# Fitting a nanobody to a helix-and-loop surface on a polyketide cyclase family protein

This site posed two chemical problems at once. Its helical part presented nonpolar side chains, which favor close packing away from water, while a nearby loop presented amides, which are costly to bury without hydrogen-bond partners. The target was an Occultella protein annotated as "polyketide cyclase / dehydrase and lipid transport", possibly one domain of it, and the binder was a nanobody. Every structure and binding effect described here was computed, not measured.

Target sequence: MTTAIDTRVLIRTARDRVWDVLTDFSRAHEWMAEATDMRQDDATLAVGSVLRFRAQNSDRTSTVEALEPGRMIALASDGPGVHAVYTYTLTDVDGGTEVRLVADVGTSGPMRLLGPVIRGSIAKADGGQLVALARLLTTNDTPA

Starting nanobody: EVQLVESGGGLVQAGGSLRLSCVASGISLKGHINAWYRQPPGNERDWVATIYKTLTMYADSVKGRFTVSRDNAKNTLYLQMNSLEPEDTATYYCWDQKNFIWGQGTLVTVSS

Predicted complex (target, then binder):
């Protein structure tokens, strides 16, 4: 596994509020540019929960690999010769919440030779997620 | 609308040839990692060939018999399949890594 994304943002909102928006997957399309129609299979979010979504006319899934409610969630996804884990971490800081996104990518089989290209593609597609999340929480959905 | 549409599959006798096409719409394939996969009946989807710019790679089972190419002007990925064997029988899918999208598949049946 090699890191493709390691970004942070300060959001001037309480950590519990940031967490509620981050884990409201019905709203993921507002800040995850590549995903639509995201929903979780289980009523309660837990390790092993499956998130279903559409990306570019394909049905996709992610699985919750790790969870510390209010603090951290790790989402694992698979593709042909590609495994990715997106870890979102929330930390209380003076003035709000720091959100960190780390995306780690593993490649296998024929994709091993193209690892840097695949990591670059992921960084380009998803590297702006936290800026979009911050904008969502400060413009349309954030109470005063 | 973004689509990949495969065509060119069919029934062919062993030793024969087919050329598969995959036409992309709504996206450009230029500069992408594109690949062909195949799913034999009752089996998992297996990698066949990959193209990235001028780099091509092939599964050992098809080397020397199959050629992957791309025509950027026609936004089309090709798979030329020569010296076909019954073991090549499968549904063939094209794939675009950047958009994480599959085609619907085209069936190739190779008879003895």
């Amino acid at each position: 596994m090699t890191t493709a994304i390691d970004t942070r943002v300060l959001i001037r909102t309480a950590r519990d509020r940031v967490w509620d928006v981050l884990t409201d997957f019905s709203r993921a399309h507002e800040w995850m540019a590549e995903a639509t129609d995201m929903r979780q299979d289980d009523a309660t979010l837990a390790v092993g929960s499956v998130l279903r979504f559409r990306a570019q006319n394909s049905d996709r899934t992610s699985t919750v690999e790790a969870l510390e409610p209010g603090r951290m969630i790790a989402l694992a996804s698979d593709g042909p010769g590609v495994h990715a884990v997106y870890t979102y971490t929330l930390t209380d800081v003076d003035g709000g919440t720091e959100v960190r996104l780390v995306a780690d990518v593993g490649t296998s089989g024929p994709m091993r030779l193209l690892g840097p290209v695949i990591r670059g593609s992921i960084a380009k597609a998803d590297g702006g997620q936290l800026v979009a999340l911050a904008r969502l929480l400060t413009t349309n959905d954030t109470p005063a | 609308e973004v689509q990949l549409v495969e065509s060119g599959g069919g029934l062919v006798q062993a030793g024969g040839s087919l050329r598969l096409s995959c036409v992309a719409s709504g996206i450009s394939l230029k500069g992408h990692i594109n690949a062909w996969y195949r799913q034999p009946p009752g089996n998992e989807r297996d990698w066949v060939a990959t193209i990235y710019k001028t780099l091509t790679m092939y599964a050992d089972s098809v080397k020397g018999r199959f050629t992957v190419s791309r025509d950027n002007a026609k936004n089309t990925l090709y798979l030329q399949m020569n010296s076909l064997e019954p073991e090549d029988t499968a549904t063939y899918y094209c794939w675009d890594q950047k958009n994480f999208i599959w085609g619907q598949g085209t069936l190739v049946t190779v008879s003895s």

Numbering runs sequentially along each chain, without an antibody scheme. Changes always refer to the nanobody, and the residues it contacts belong to the target.

At the start, the nanobody's Ile33 (CDR1), Tyr52 and Met57 (CDR2) and framework Trp47 covered the target's helical stretch from Pro110 to Ile118. Its Tyr37, Trp95 and Trp102 gathered around the target's Pro80, while CDR3 also reached Gln56, Ser58 and Arg60. This was the first working design.

## Round 1: Tyr52Met and Phe100Asn

The predicted call on Tyr52Met with Phe100Asn was worse. Tyr52 had packed against the target's Leu114 and Val117, while Phe100 had lain against Arg60 and hydrogen-bonded through the backbone to Ser58. The variant had no reliable pose. Losing both rings may have removed too much packing surface.

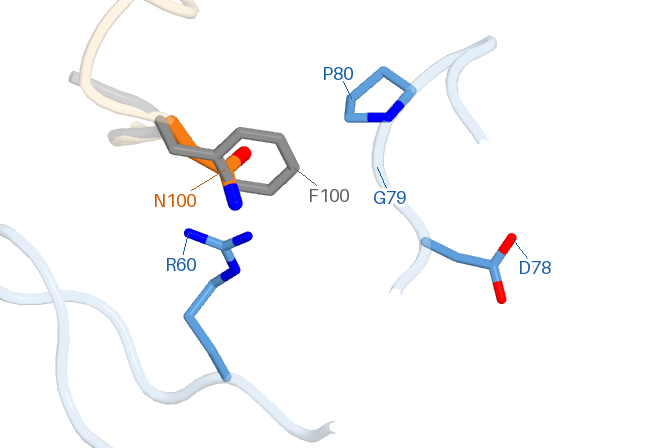
Phe100Asn is overlaid on the earlier pose near Arg60 and Pro80, with the old side chain gray, the new one orange and target residues blue. Throughout, dashed lines are the polar contacts of just the one model drawn; a bond that most other predictions lack is treated as absent in the text.

## Round 2: Gln97Thr and Phe100Gln

Gln97Thr with Phe100Gln drew the verdict of a predicted loss. In CDR3, Gln97 had rested on the target's Ile118, which the shorter threonine might not reach, and Phe100 again gave way to a polar amide. No dependable pose emerged to test either explanation.

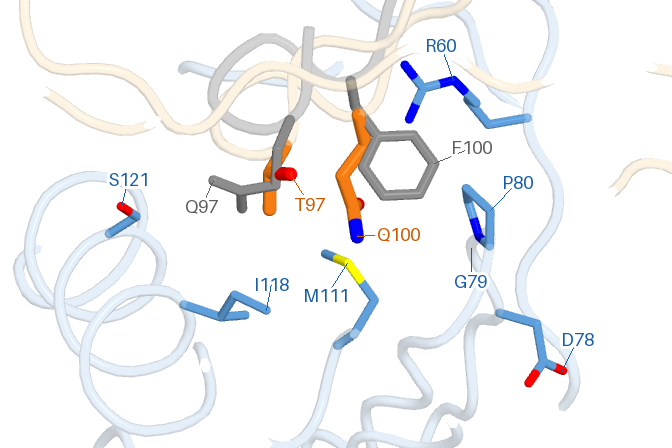
Gln97Thr and Phe100Gln are shown with the target's Arg60, Pro80, Ile118 and Ser121.

## Round 3: Thr50Ser and Lys98Arg

The Thr50Ser, Lys98Arg variant was predicted to bind less tightly than the working design. Thr50 in CDR2 had only grazed the target's Leu114, and Lys98 in CDR3 had grazed Ser121. Such faint contacts did not explain why two conservative changes left the pose uncertain.

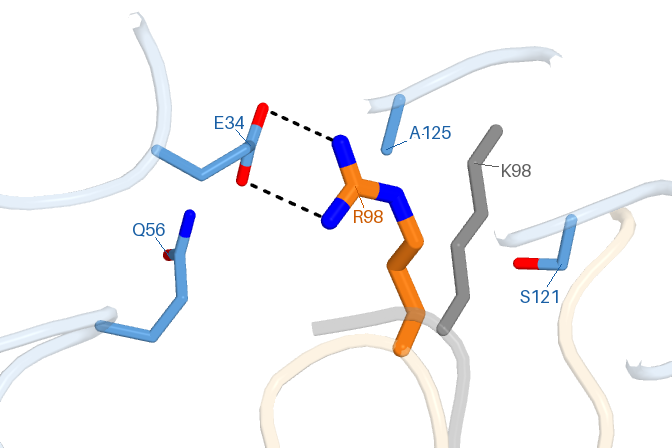
Lys98Arg is shown with the target's Glu34, Gln56, Ser121 and Ala125.

## Round 4: Lys98Met and Ile101His

The Lys98Met, Ile101His variant showed far better predicted binding. Ile101 had hardly met the target's Ser58, whereas His101 packed against Gln56 and Asn57, where a polar ring plausibly suited the amides. Met98 brushed Val117 as well as Ser121, placing an uncharged chain beside the helix. The credit could not be divided, and both changes entered the working design.

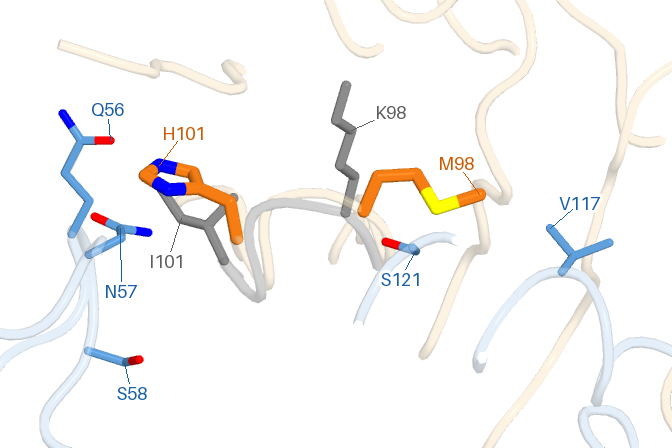
Lys98Met and Ile101His are shown with the target's Gln56, Asn57, Val117 and Ser121.

## Round 5: Ile33Val and Met98Ile

By the model's reckoning, Ile33Val with Met98Ile made a far weaker binder. Ile33 had touched the target's Met111, Leu114, Val117 and Ile118, while Met98 had skimmed the helix. The variant could not be placed reliably. Valine may have underfilled the patch, or branched isoleucine may have fitted poorly at 98.

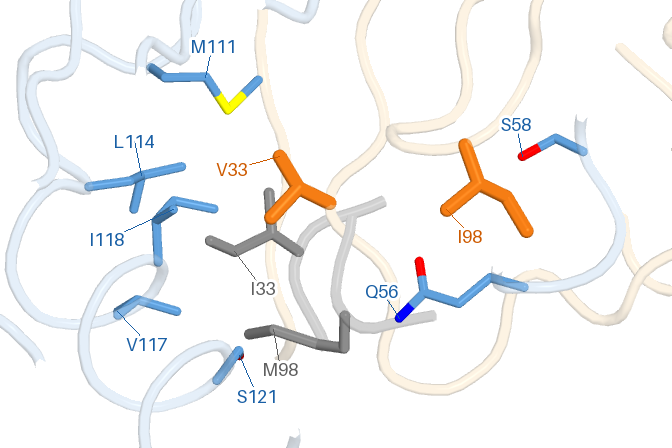
Ile33Val and Met98Ile are shown with the target's Met111, Leu114, Val117, Ile118 and Ser121.

## Round 6: Tyr52Met and Phe100Glu

For Tyr52Met with Phe100Glu, the predicted call was far worse. The nanobody adopted a different pose, with Met52 against the target's Val117 and Ile118 instead of Leu114 and Val117. Phe100 had by then been packing on Arg60 and Gly79, but Glu100 lay against Pro80, a nonpolar ring that could offer its charge little compensation.

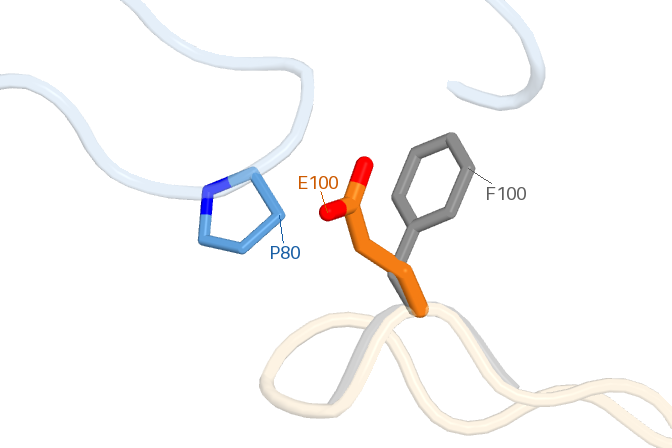
Phe100Glu is shown near the target's Pro80, with the old binder overlaid on the new pose.

## Round 7: Ile33Leu and Thr56Leu

The verdict on Ile33Leu with Thr56Leu was a predicted gain. Leu33 kept the target's Met111 and Leu114 but released Val117 and Ile118, and the nanobody's position 56 made no lasting contact before or after.

Elsewhere, Leu55 gained packing on the target's Leu114, Trp95 reached Gln56, and Gln97 formed a hydrogen bond to Ser121, while Phe100 left Arg60 and Gly79. The benefit may therefore have come from a resettling of the interface. Both changes were carried forward.

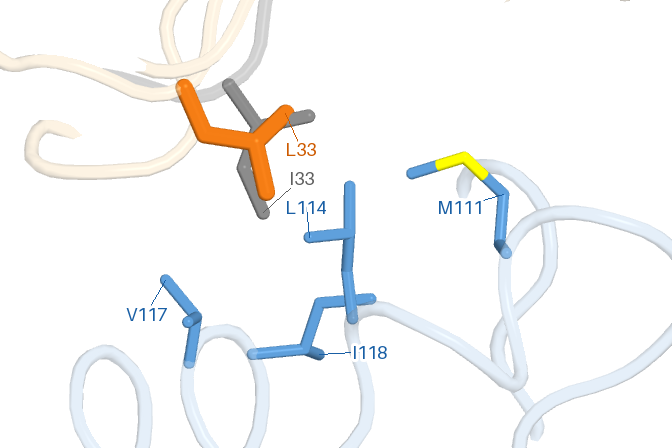
Ile33Leu is shown with the target's Met111, Leu114, Val117 and Ile118.

## Round 8: Ser28Thr and Phe100Leu

The Ser28Thr, Phe100Leu variant was expected to bind far less tightly than the working design. Ser28 in CDR1 had no stable target contact, whereas Phe100 now lay against Gln56, Ser121, Ile122 and Ala125. Leucine offered less surface than the ring, but without a trustworthy pose neither change could be blamed.

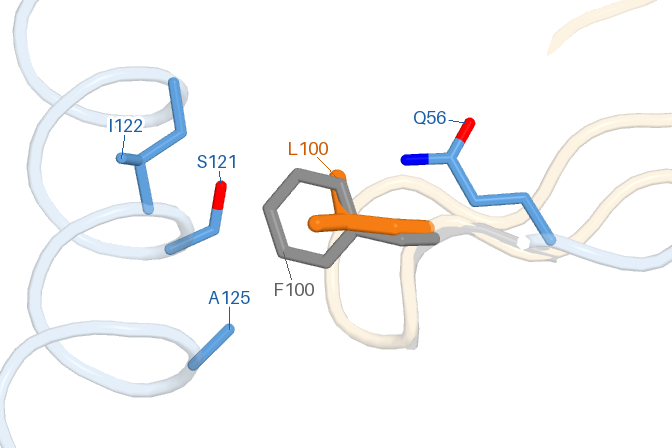
Phe100Leu is overlaid on the earlier pose beside the target's Gln56, Ser121, Ile122 and Ala125.

## Round 9: Leu33Tyr and Tyr52Thr

The Leu33Tyr, Tyr52Thr variant showed far poorer predicted binding. Leu33 had packed on the target's Met111 and Leu114, and Tyr52 on Val117. No convincing pose remained. A bulky phenol may have crowded position 33, while threonine may have fallen short of the helix.

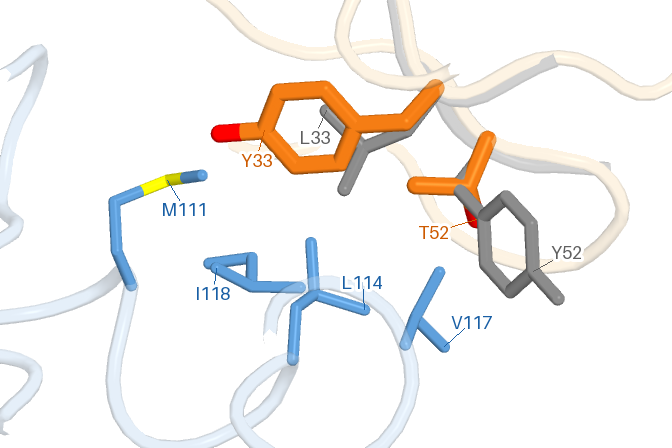
Leu33Tyr and Tyr52Thr are overlaid on the earlier pose beside the target's Met111, Leu114, Val117 and Ile118.

## Round 10: His32Asn and Phe100Leu

The model judged His32Asn with Phe100Leu a far weaker binder and found no reliable pose. His32 in CDR1 had made no persistent target contact, so the only direct packing at stake was that of Phe100, between the target's Gln56 and the helix. An indirect effect on CDR1 also remained possible.

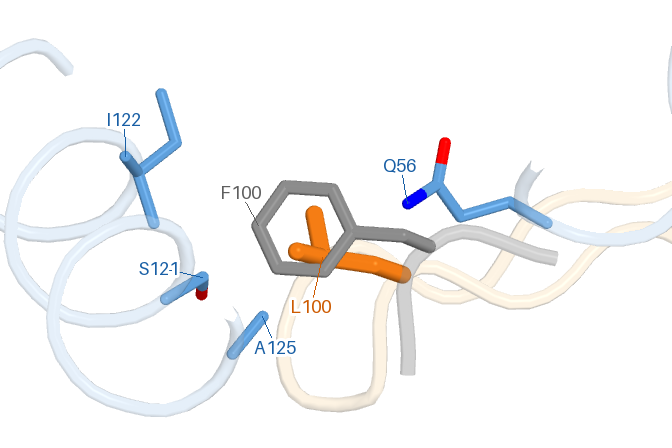
Phe100Leu is shown with the target's Gln56, Ser121, Ile122 and Ala125.

## Round 11: Asn34Leu and Phe100Leu

The predicted call on Asn34Leu with Phe100Leu was far better. Leu100 kept only the target's Gln56 from the phenylalanine's contacts, and position 34 in CDR1 had no steady contact in either form. Gln97 added a backbone hydrogen bond to Ser121 and Met98 packed on Val117, although Leu33 lost Met111.

Phe100Leu had now lost with two partners and won with a third, so its effect could not be read apart from its companion. Leu34 may have helped shape the binding loops from within, though it was never tested alone. Both changes joined the working design.

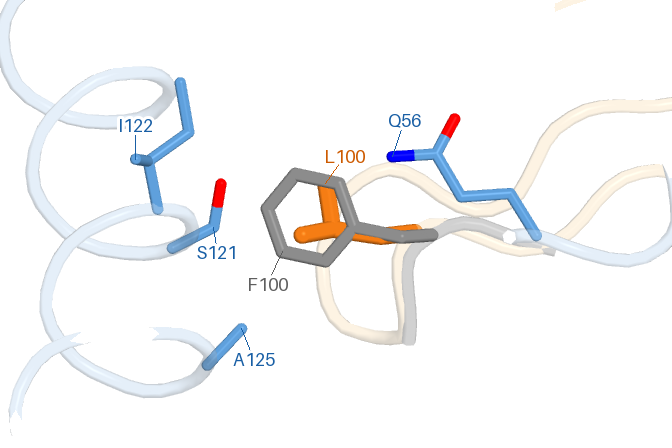
Phe100Leu is shown beside the target's Gln56, Ser121, Ile122 and Ala125.

## Round 12: Gln97Trp and Leu100Asn

Gln97Trp with Leu100Asn came out as a large predicted loss. Gln97 had packed on the target's Ile118 and bonded to Ser121 through both side chain and backbone, while Leu100 had rested on Gln56. The new pose was uncertain, but replacing the glutamine amide and the nonpolar leucine plausibly disturbed both sites.

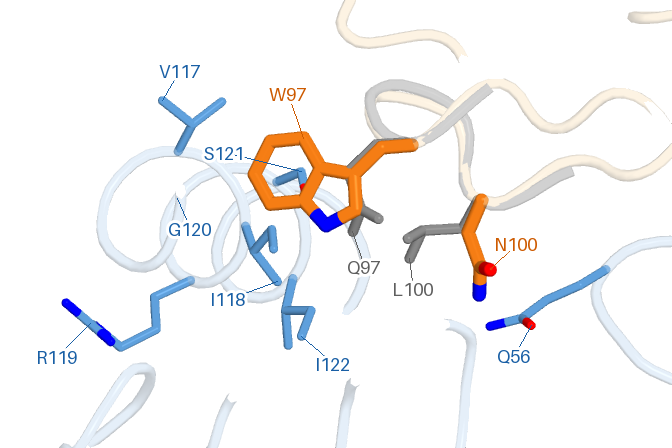
Gln97Trp and Leu100Asn are overlaid on the earlier pose near the target's Gln56, Ile118 and Ser121.

## Round 13: Met57Trp and Trp95Val

The Met57Trp, Trp95Val variant was predicted to bind far less tightly, and its placement was unresolved. The nanobody's Met57 had rested on the target's Pro110, and Trp95 in CDR3 had spanned Gln56 and Pro80. Tryptophan may have been too bulky at the first site, and valine too small at the second.

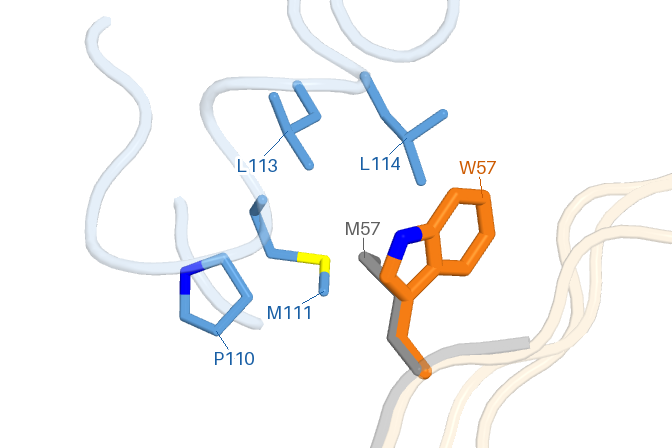
Met57Trp is overlaid on the earlier pose near the target's Pro110, Met111, Leu113 and Leu114.

## Round 14: Gln97Trp and Met98Lys

The Gln97Trp, Met98Lys variant showed far poorer computed binding. Trp97 kept the target's Ile118 and added Pro80, Val82 and Met111, but retained only the backbone hydrogen bond to Ser121. Lys98 gave up methionine's packing on Val117 and merely brushed Ser121, which Leu100 now also touched. The extra packing apparently could not offset the lost hydrogen bond, the restored charge, or both.

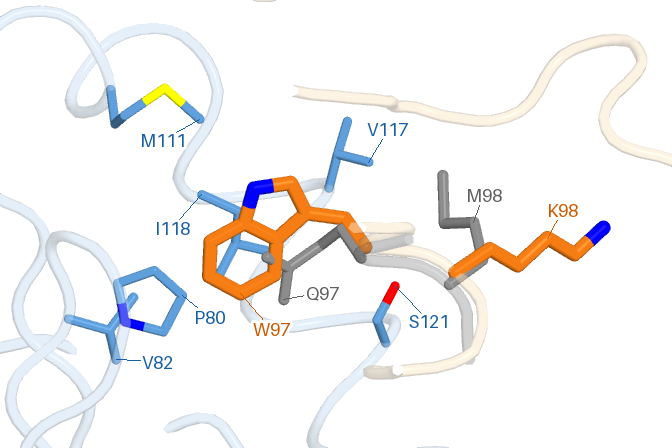
Gln97Trp and Met98Lys are shown with the target's Pro80, Val82, Met111, Val117, Ile118 and Ser121.

## Round 15: Tyr52Thr and Gln97Pro

By the model's reckoning, Tyr52Thr with Gln97Pro made a far weaker binder. Thr52 lost the target's Leu114 and Val117, and Pro97 lost Ile118, keeping only the backbone bond to Ser121. The nanobody's Leu55, Met57 and Trp95 also let go of Leu114, Pro110 and Gln56, respectively. Met98 gained a backbone bond to Ser121 and Leu100 reached Ser121 and Ile122, but these seemed poor compensation for CDR2's lost packing.

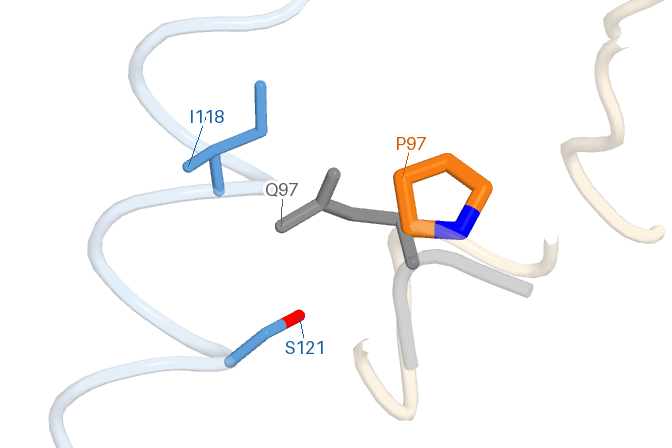
Gln97Pro is shown with the target's Ile118 and Ser121.

## Round 16: Tyr52Ile and Trp95Val

For Tyr52Ile with Trp95Val, the predicted call was far worse. The tyrosine had covered the target's Leu114 and Val117, and the tryptophan Gln56 and Pro80. Both replacements were hydrophobic, yet no credible pose was found, suggesting that size or shape mattered at one or both sites.

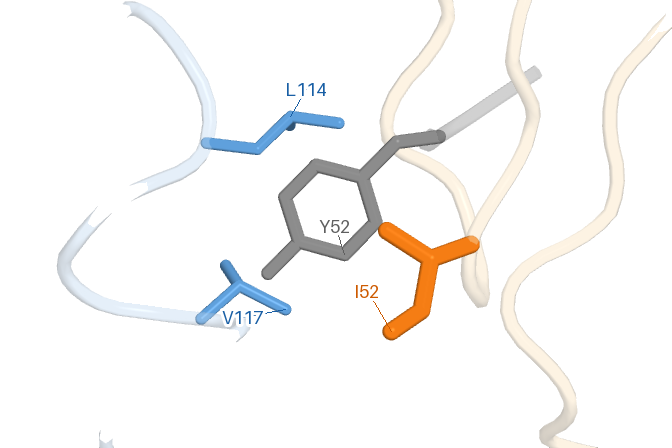
Tyr52Ile is shown with the target's Leu114 and Val117.

## Round 17: Thr50Glu and Leu100Gly

The verdict on Thr50Glu with Leu100Gly was a large predicted loss. Thr50 had lightly touched the target's Met111 and Leu114, unpromising neighbors for a carboxylate. Glycine removed the side chain that had packed on Gln56 and may have loosened CDR3. With no reliable pose, both explanations remained inferences.

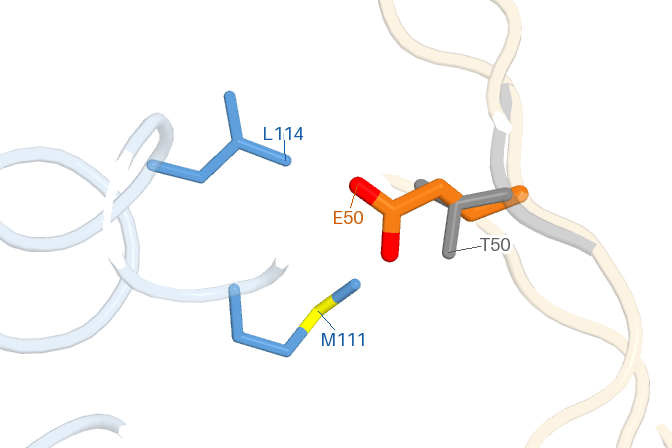
Thr50Glu is overlaid on the earlier pose beside the target's Met111 and Leu114.

## The resulting design

The best design was that of round 11, carrying Ile33Leu, Asn34Leu, Thr56Leu, Lys98Met, Phe100Leu and Ile101His. It was predicted to bind far better than the starting nanobody, with a confidently modelled interface.

Final nanobody: EVQLVESGGGLVQAGGSLRLSCVASGISLKGHLLAWYRQPPGNERDWVATIYKTLLMYADSVKGRFTVSRDNAKNTLYLQMNSLEPEDTATYYCWDQMNLHWGQGTLVTVSS

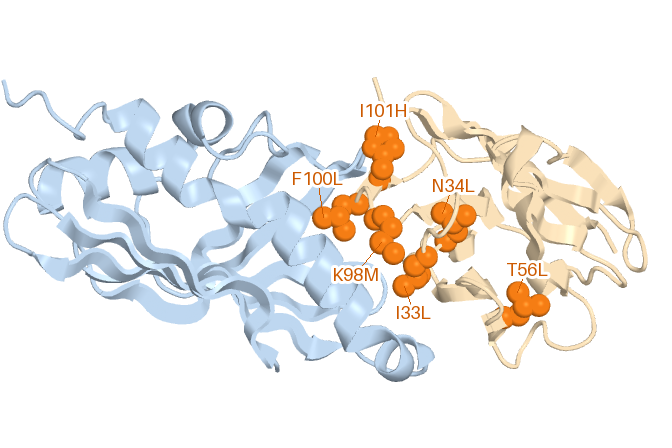
The whole final complex is shown with the target pale blue, the binder pale orange and the side chains that differ from the start as orange spheres.

## What this target wants from a binder

On the target's helical stretch, the predictions favored well-fitted nonpolar and aromatic side chains. The nanobody's Leu33, Tyr52, Leu55 and Met98 covered Leu114 and Val117 between them, its Met57 met Pro110, and Trp47 met Pro110 and Met111. At position 97 they favored glutamine, which could both pack on Ile118 and hydrogen-bond to Ser121.

On the target's loops, they favored the rings of Tyr37, Trp95 and Trp102 around Pro80, with Trp102 also making backbone hydrogen bonds to Gln56 and Asn57. The nanobody's polar His101 sat against Asn57, and Leu100 against Gln56. Leucine at 100 was favored only alongside Leu34, which, like the nanobody's Leu56, made no steady target contact.

The predictions argued against replacing Tyr52, Trp95 or Gln97, putting a polar residue or glycine at 100, and placing charge beside the nonpolar helix. Because every change was tested in a pair, these preferences were better supported as combinations than as rules for single positions.